The target is FB389_0048, a UPF0102 family protein from Actinomycetota, and the binder is a 66-residue minibinder.

Target sequence, possibly one domain of the protein: MPPRSRRNLGRGGEDHVAMYLAERGWVIVERNWRCRYGELDIIALDGATLVVVEVKTRSSLTFGHPAEAVDGRKLARIRRLTGLWLAQAEHPAYDAVRIDVAAVIASSDGLAVSMVTVGHR

Starting binder sequence: LTIDDAYDIAYREFEALVDKLEREEAEASGSSPPAGSPFSDENYDLAFRFYDPLLDELIRRVKASQ

Predicted structure:
């Protein structure tokens, strides 16, 4: 009987966010992109805006705002990784770049998504 | 100039700077840094410091030109 782990909950949360975005008409372009400097969780199009979504999976958010999960250093890192991805990968046309955080809240009733925009370009 | 051009230009300058720093490091030492060393990432960190303001300026120009 395999033990459940936080790795499995986190992967399930990321999948849930991807489905949530797709259901809202976003086009998922890339997931779990990695390079030497780190990784990006979800890259999607919301219309003509390319949106990089950082997924945070927690059982609760004690002081509960998704923006609290991404400080300035993390934001700068996501912005840099986004630029590297855009220069190296085939991607759809876009006219703006945005960074969002998706907080996934696990409860007895399932998963809920709370999203906030933390950066623009 | 498009927003995609801005990202391409900034990336090319970033890569050129990384390449320059790595060549200078190899010439000075004659060998590669040890694997897994924080030193091996220093050139990227330095190049990113030039990348950020360059990209911000290019994006500003794109938006001003629309």
């Amino acid at each position: 009987m395999p033990p459940r782990s936080r790795r499995n909950l986190g992967r399930g949360g990321e999948d849930h966010v991807a489905m949530y975005l797709a259901e809202r008409g976003w086009v998922i372009v890339e997931r779990n992109w990695r390079c030497r400097y780190g990784e990006l969780d979800i890259i999607a199009l919301d219309g003509a805006t390319l949106v990089v979504v950082e997924v945070k999976t927690r059982s609760s958010l004690t002081f509960g705002h998704p923006a609290e999960a991404v400080d300035g250093r993390k934001l700068a890192r996501i912005r840099r990784l986004t630029g590297l991805w855009l220069a190296q990968a085939e991607h759809p046309a876009y006219d703006a770049v945005r960074i969002d955080v998706a907080a996934v809240i696990a409860s007895s009733d399932g998963l809920a998504v709370s999203m906030v925009t933390v950066g623009h370009r | 100039l498009t927003i995609d051009d801005a990202y391409d230009i900034a990336y090319r300058e970033f890569e050129a700077l990384v390449d320059k720093l790595e060549r200078e490091e190899a010439e000075a030492s004659g060998s590669s840094p040890p694997a897994g060393s924080p030193f091996s990432d220093e050139n990227y960190d330095l190049a990113f410091r030039f990348y950020d303001p360059l990209l911000d300026e290019l994006i500003r120009r794109v938006k001003a030109s629309q």

The site centres on a target helix bearing R80, G83, L84, L86, A87 and Q88. Target loops add R36, Y37, H91, Y94 and D95, and strands add A96, V97 and R121. At the start, the binder meets the target through I3, D4, Y7, Y11 and F14 on helix 1, and Y44, F48, D52, L55, D56 and I59 on helix 2.

All structures and binding outcomes here are computational estimates, and none has been measured. Each mutant is made from and compared with the incumbent, the best design so far.

## Mutant 1: I3V, K63S

When I3V and K63S are introduced, predicted binding declines. I3 rests against target Y94 and D95, which the shorter valine hardly reaches, and S63 gives up a glancing contact with target R121. Lost packing at position 3 is a plausible cause, though the edits are not separated.

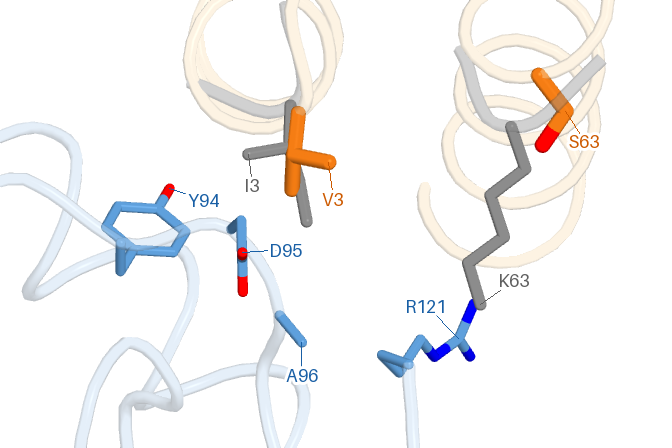
I3V and K63S near target Y94, D95 and R121, with old side chains gray, new ones orange and target residues blue. Each close-up shows one of several predicted models, with close polar atoms joined by dashes; the description keeps to bonds found in a majority of the models.

## Mutant 2: Y44V, Y51N

Y44V with Y51N versus the incumbent: far weaker predicted binding. Y44 lies against target R36 and Y37, while Y51 skims target R80, G83 and L84. Both helix 2 rings are removed, but the mutant cannot be placed reliably, so its contacts are unknown.

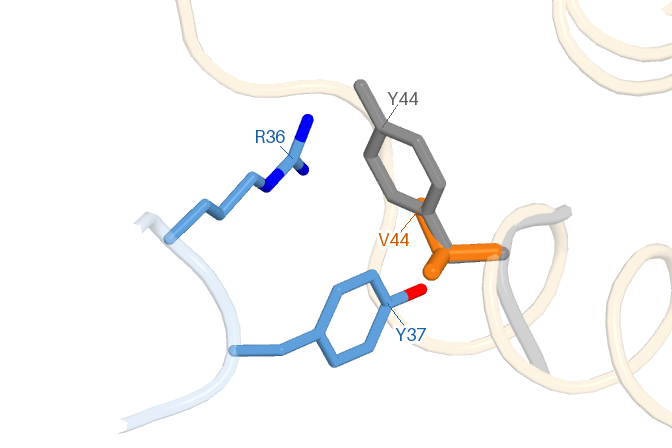
Y44V laid onto the earlier pose, beside target R36 and Y37.

## Mutant 3: L55W

With L55W, the complex is predicted to form far less readily. L55 sits against target R121, and no dependable arrangement emerges with tryptophan. Its large ring may not fit where leucine does.

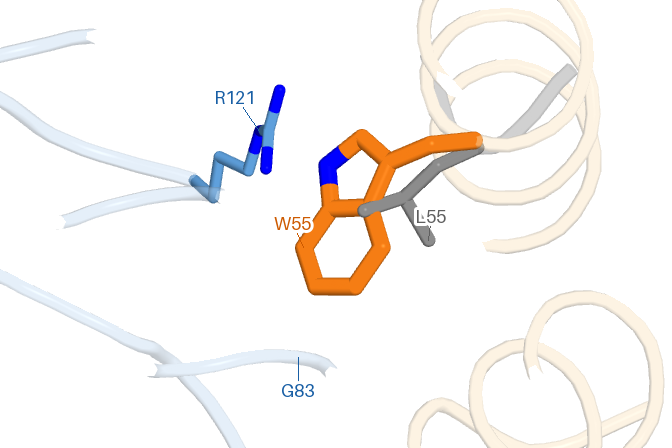
L55W laid onto the earlier pose, beside target G83 and R121.

## Mutant 4: Y44V, Y51F, D52H, L55F

Provided Y44V, Y51F, D52H and L55F are present, the binder's hold is expected to loosen sharply. Three side chains facing the target change shape, and histidine removes the charge with which D52 pairs with target R80. The binding geometry is uncertain, and no single edit can be blamed.

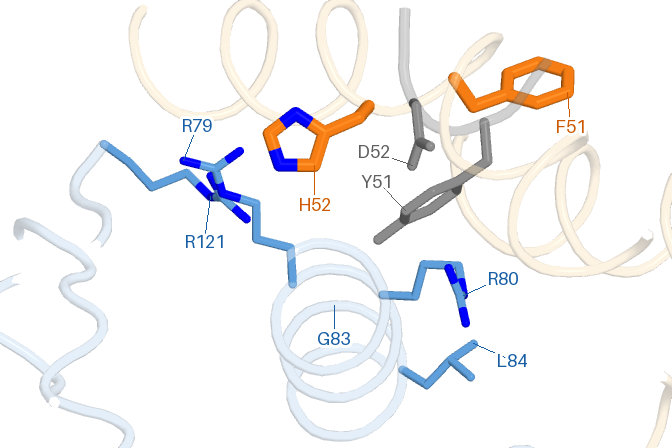
D52H and Y51F near target R80, G83 and L84.

## Mutant 5: D8K, D45E

Against the target, the D8K and D45E form is predicted to perform far better than the incumbent. K8 lies against target A87, which D8 only grazes. D45 just reaches target Y37, whereas the longer E45 forms a salt bridge with target R80.

Elsewhere, binder E15 gains a hydrogen bond to target Y37, E22 pairs with target R36, and Y51 settles onto target L84, while some packing on target D95 and V97 is lost. Longer side chains may help, but neither edit is tested alone here. Both are carried forward.

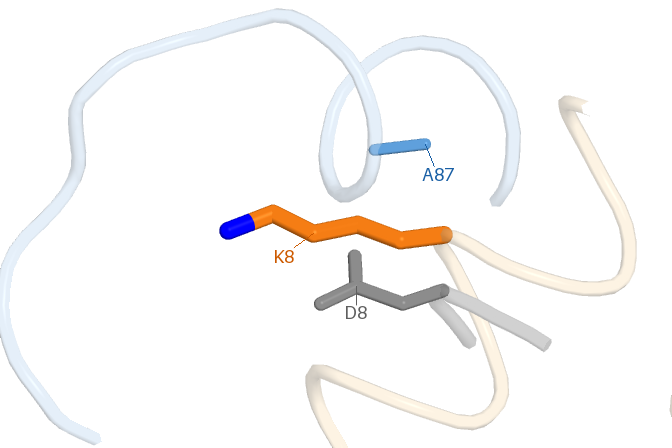
D8K beside target A87.

## Mutant 6: I3W

The I3W variant's modelled grip is tighter than before. In the incumbent, I3 leans on target Y94; tryptophan instead spreads across target D95, A96, V97 and H120. The binder shifts, so that Y7 gains a hydrogen bond to target H120, while K8 leaves target A87 and Y11 leaves target Q88. The broad ring probably repays those losses, and W3 joins the incumbent.

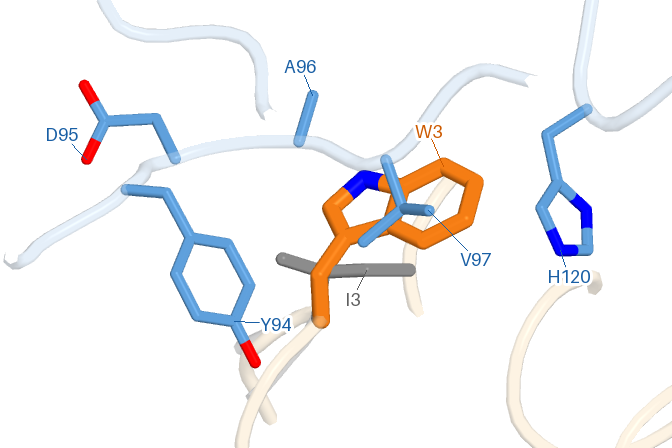
I3W near target Y94, D95, A96, V97 and H120, with the old binder laid onto the new pose.

## Mutant 7: Y44E

When Y44E is introduced, predicted binding holds steady. The binder shifts, but glutamate lies against target Y37 as tyrosine does, suggesting that this contact needs no ring. The incumbent is unchanged.

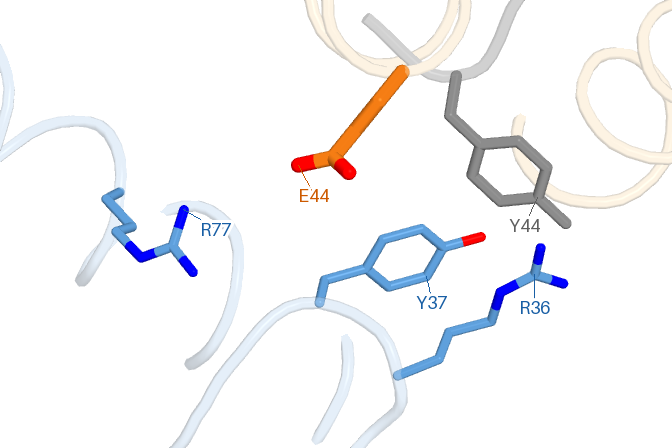
Y44E beside target R36, Y37 and R77.

## Mutant 8: Y44W, Y51Q

Y44W with Y51Q versus the incumbent: far weaker computed binding. W44 keeps the contact with target Y37. Y51 presses on target R80 and hydrogen-bonds to the backbone of target R79, whereas Q51 only brushes R80. This points toward position 51, although the added bulk at 44 may also matter.

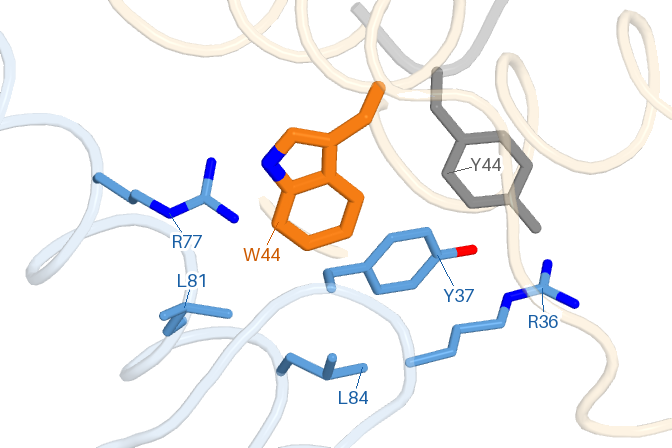
Y44W near target R36, Y37 and L84.

## Mutant 9: D4M, Y7L

With D4M and Y7L, the complex is expected to form far less readily. Methionine cannot reproduce D4's hydrogen bond to target Y94. Leucine lacks both the ring that covers target G83, L86 and V97 and a hydroxyl to bond with target H120. Either loss could matter, and no trustworthy structure is available to distinguish them.

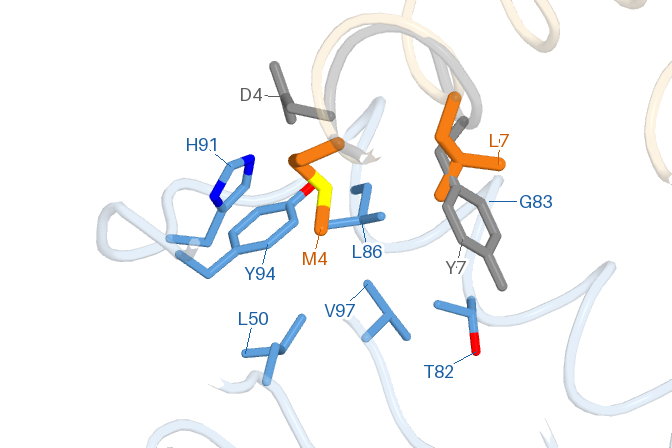
Y7L and D4M laid onto the earlier pose, near target G83, L86, Y94 and V97.

## Mutant 10: Y11E, F39D, F48N, I59L

Provided Y11E, F39D, F48N and I59L are present, the predicted hold loosens greatly. Positions 11 and 48 both leave target L84, and loop residue 39 loses its backbone hydrogen bond to target R36. In the shifted complex, E11 pairs with target R80 and L59 meets target R121, but these gains apparently cannot replace aromatic cover over a hydrophobic leucine.

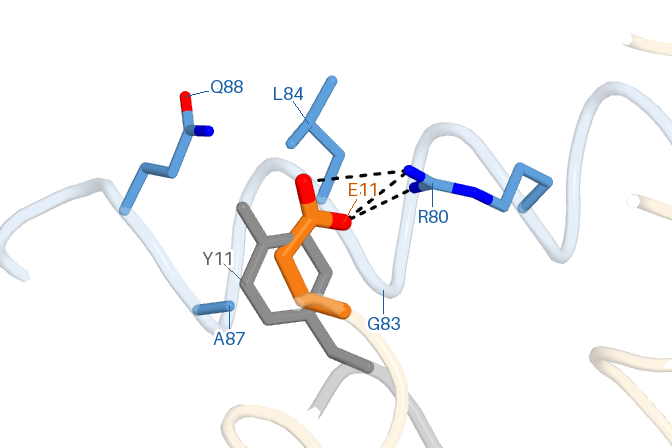
Y11E near target R80, L84, A87 and Q88.

## Mutant 11: D52P

The D52P form is predicted to perform far worse than the incumbent. Proline cannot keep the salt bridge to target R80 and may also distort helix 2. The modelled complex is too uncertain to tell which matters more.

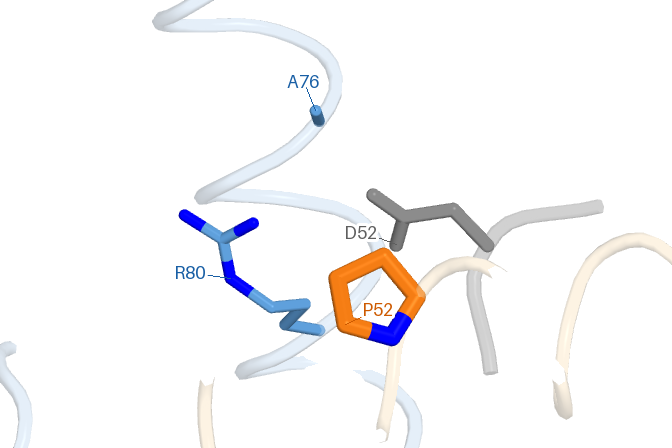
D52P beside target A76 and R80.

## Mutant 12: D52E

The D52E variant's predicted grip is far looser than before. Glutamate keeps the salt bridge to target R80 and adds one to target R121, so the local contacts do not explain the result. Helix 1 also trades contacts, with W3 leaving target H120, which may mean the longer acid disturbs the overall fit.

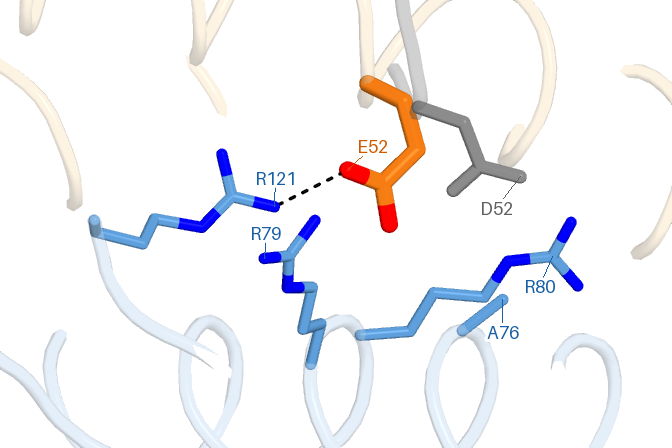
D52E near target R79, R80 and R121.

## Mutant 13: F48N

When F48N is introduced, predicted binding declines steeply, with no reliable placement of the binder. F48 covers target R80 and L84, and a small polar amide is probably a poor partner for their hydrocarbon surfaces. This edit from mutant 10 is thus damaging by itself.

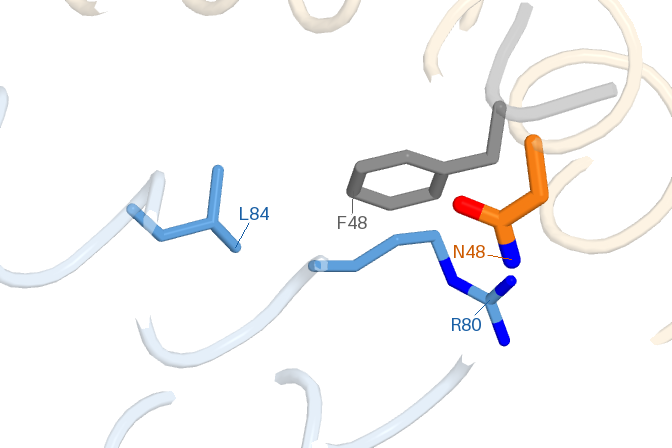
F48N beside target R80 and L84.

## Mutant 14: W3L, F39L, Y44E, K63R

W3L, F39L, Y44E and K63R versus the incumbent: stronger predicted binding. L3 tucks against target Y94 and A96, replacing tryptophan's wider footprint. L39 loses the backbone hydrogen bond to target R36, E44 stays on target Y37, and R63 only skims target R121.

As the binder shifts, Y7 loses its bond to target H120 but meets target Y94, K8 returns to target A87, and Y11 bonds again to target Q88. This seating of helix 1 may explain the gain, though no edit can be singled out. All four are carried forward.

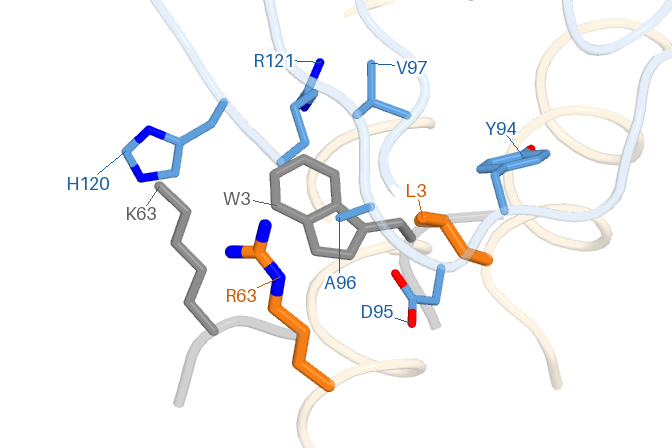
W3L and K63R near target Y94, A96, H120 and R121.

## Mutant 15: L3Q, Y7W

With L3Q and Y7W, the modelled complex forms far less readily. Polar Q3 gives up leucine's packing and only grazes target Y94 and D95. W7 still covers target G83 and L86 and hydrogen-bonds to target Y94, but leaves target V97, while binder I59 loses target R121. Lost hydrophobic contact, extra bulk or both could be responsible.

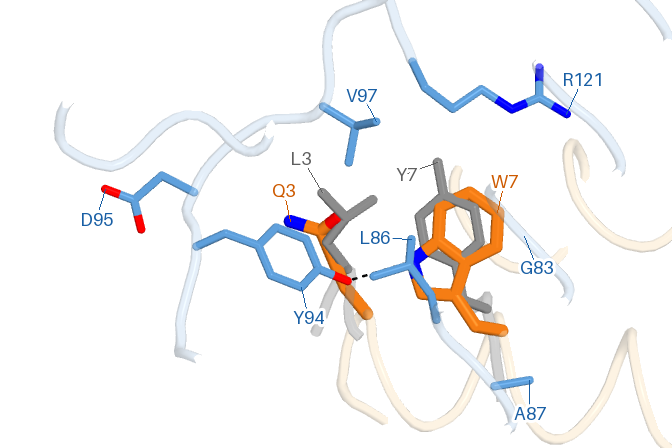
Y7W and L3Q near target G83, L86, Y94 and V97.

## Mutant 16: E44R

With E44R present, the binder's hold is expected to stay about the same. Arginine rests on target Y37 just as glutamate does, so charge seems unimportant here. The incumbent keeps E44.

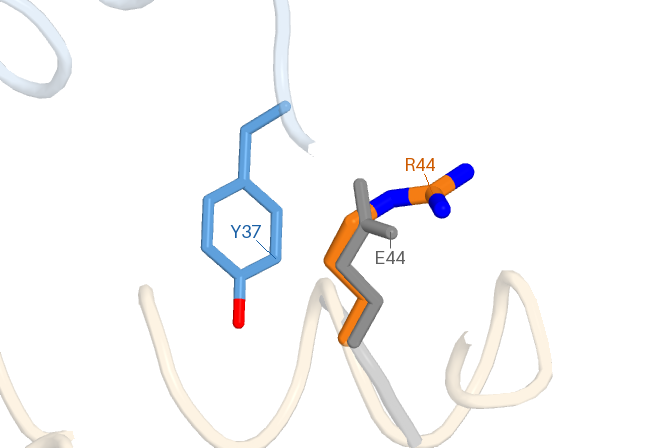
E44R beside target Y37.

## Mutant 17: E45D

The E45D form is predicted to perform on a par with the incumbent. The shorter acid loses the salt bridge to target R80 at no evident cost. This hints that D8K matters more in mutant 5, although the surrounding design has since changed. E45 stays.

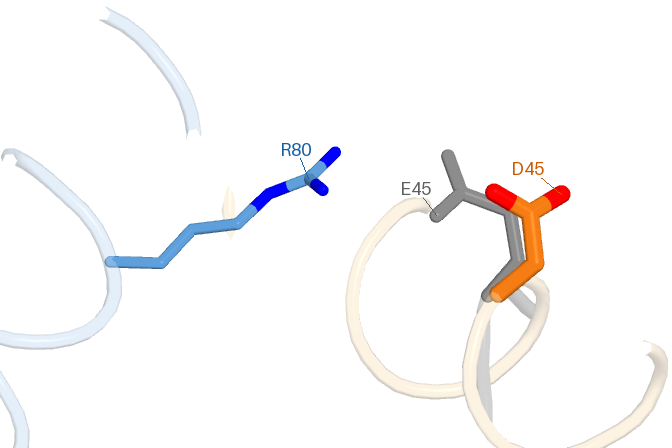
E45D beside target R80.

## Mutant 18: D4N, R63K

The D4N and R63K variant's computed grip is about as tight as before. N4 preserves the packing and hydrogen bond with target Y94, suggesting that the charge is dispensable. Position 63 remains at the fringe of target R121. Neither edit is kept.

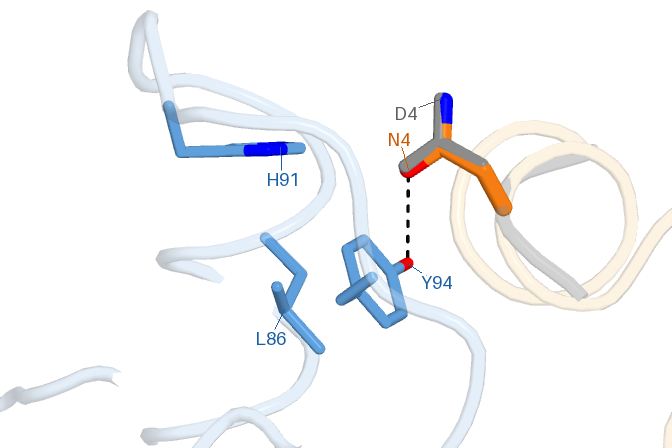
D4N near target L86, H91 and Y94.

## Mutant 19: Y11F, F48W, R49S, L55V

When Y11F, F48W, R49S and L55V are introduced, predicted binding holds steady. F11 loses the hydrogen bond to target Q88 but retains its packing, and W48 covers target Y37, R80 and L84 as F48 does. S49 drops a faint contact with target R80, and V55 still brushes target R121. Keeping rings at 11 and 48 appears sufficient here, and the incumbent stands.

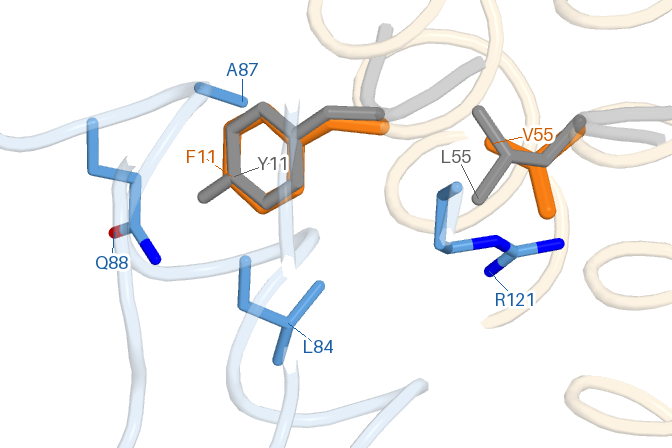
Y11F and L55V near target L84, A87, Q88 and R121.

## The best design

Mutant 14 ranks best overall, with far stronger predicted binding than the start. Its net edits are I3L, D8K, F39L, Y44E, D45E and K63R.

Final binder sequence: LTLDDAYKIAYREFEALVDKLEREEAEASGSSPPAGSPLSDENEELAFRFYDPLLDELIRRVRASQ

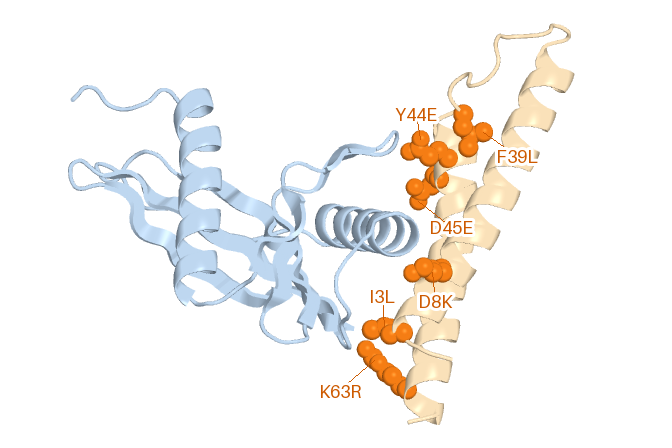
The final complex, with the target pale blue, the binder pale orange and side chains that differ from the start as orange spheres.

## What the target wants

On binder helix 1, the predictions favor leucine or tryptophan at 3 near target A96, a hydrogen-bonding aspartate or asparagine at 4 for target Y94, and tyrosine at 7 over target G83 and L86. Lysine at 8 and an aromatic ring at 11 suit the surface around target A87. Most of these preferences are inferred from combined edits.

On helix 2, they favor an aromatic ring at 48 over target R80 and L84, aspartate specifically at 52 to pair with target R80, and probably tyrosine at 51. Binder E22 and D56 pair with target R36 and R121, though neither is varied. Position 44 accepts tyrosine, glutamate or arginine, 45 either acid, and 63 lysine or arginine.

The predictions disfavor asparagine at 48, proline or even glutamate at 52, and tryptophan at 55. Less certainly, they also argue against small or polar side chains at 3 and against replacing binder Y7 or Y51.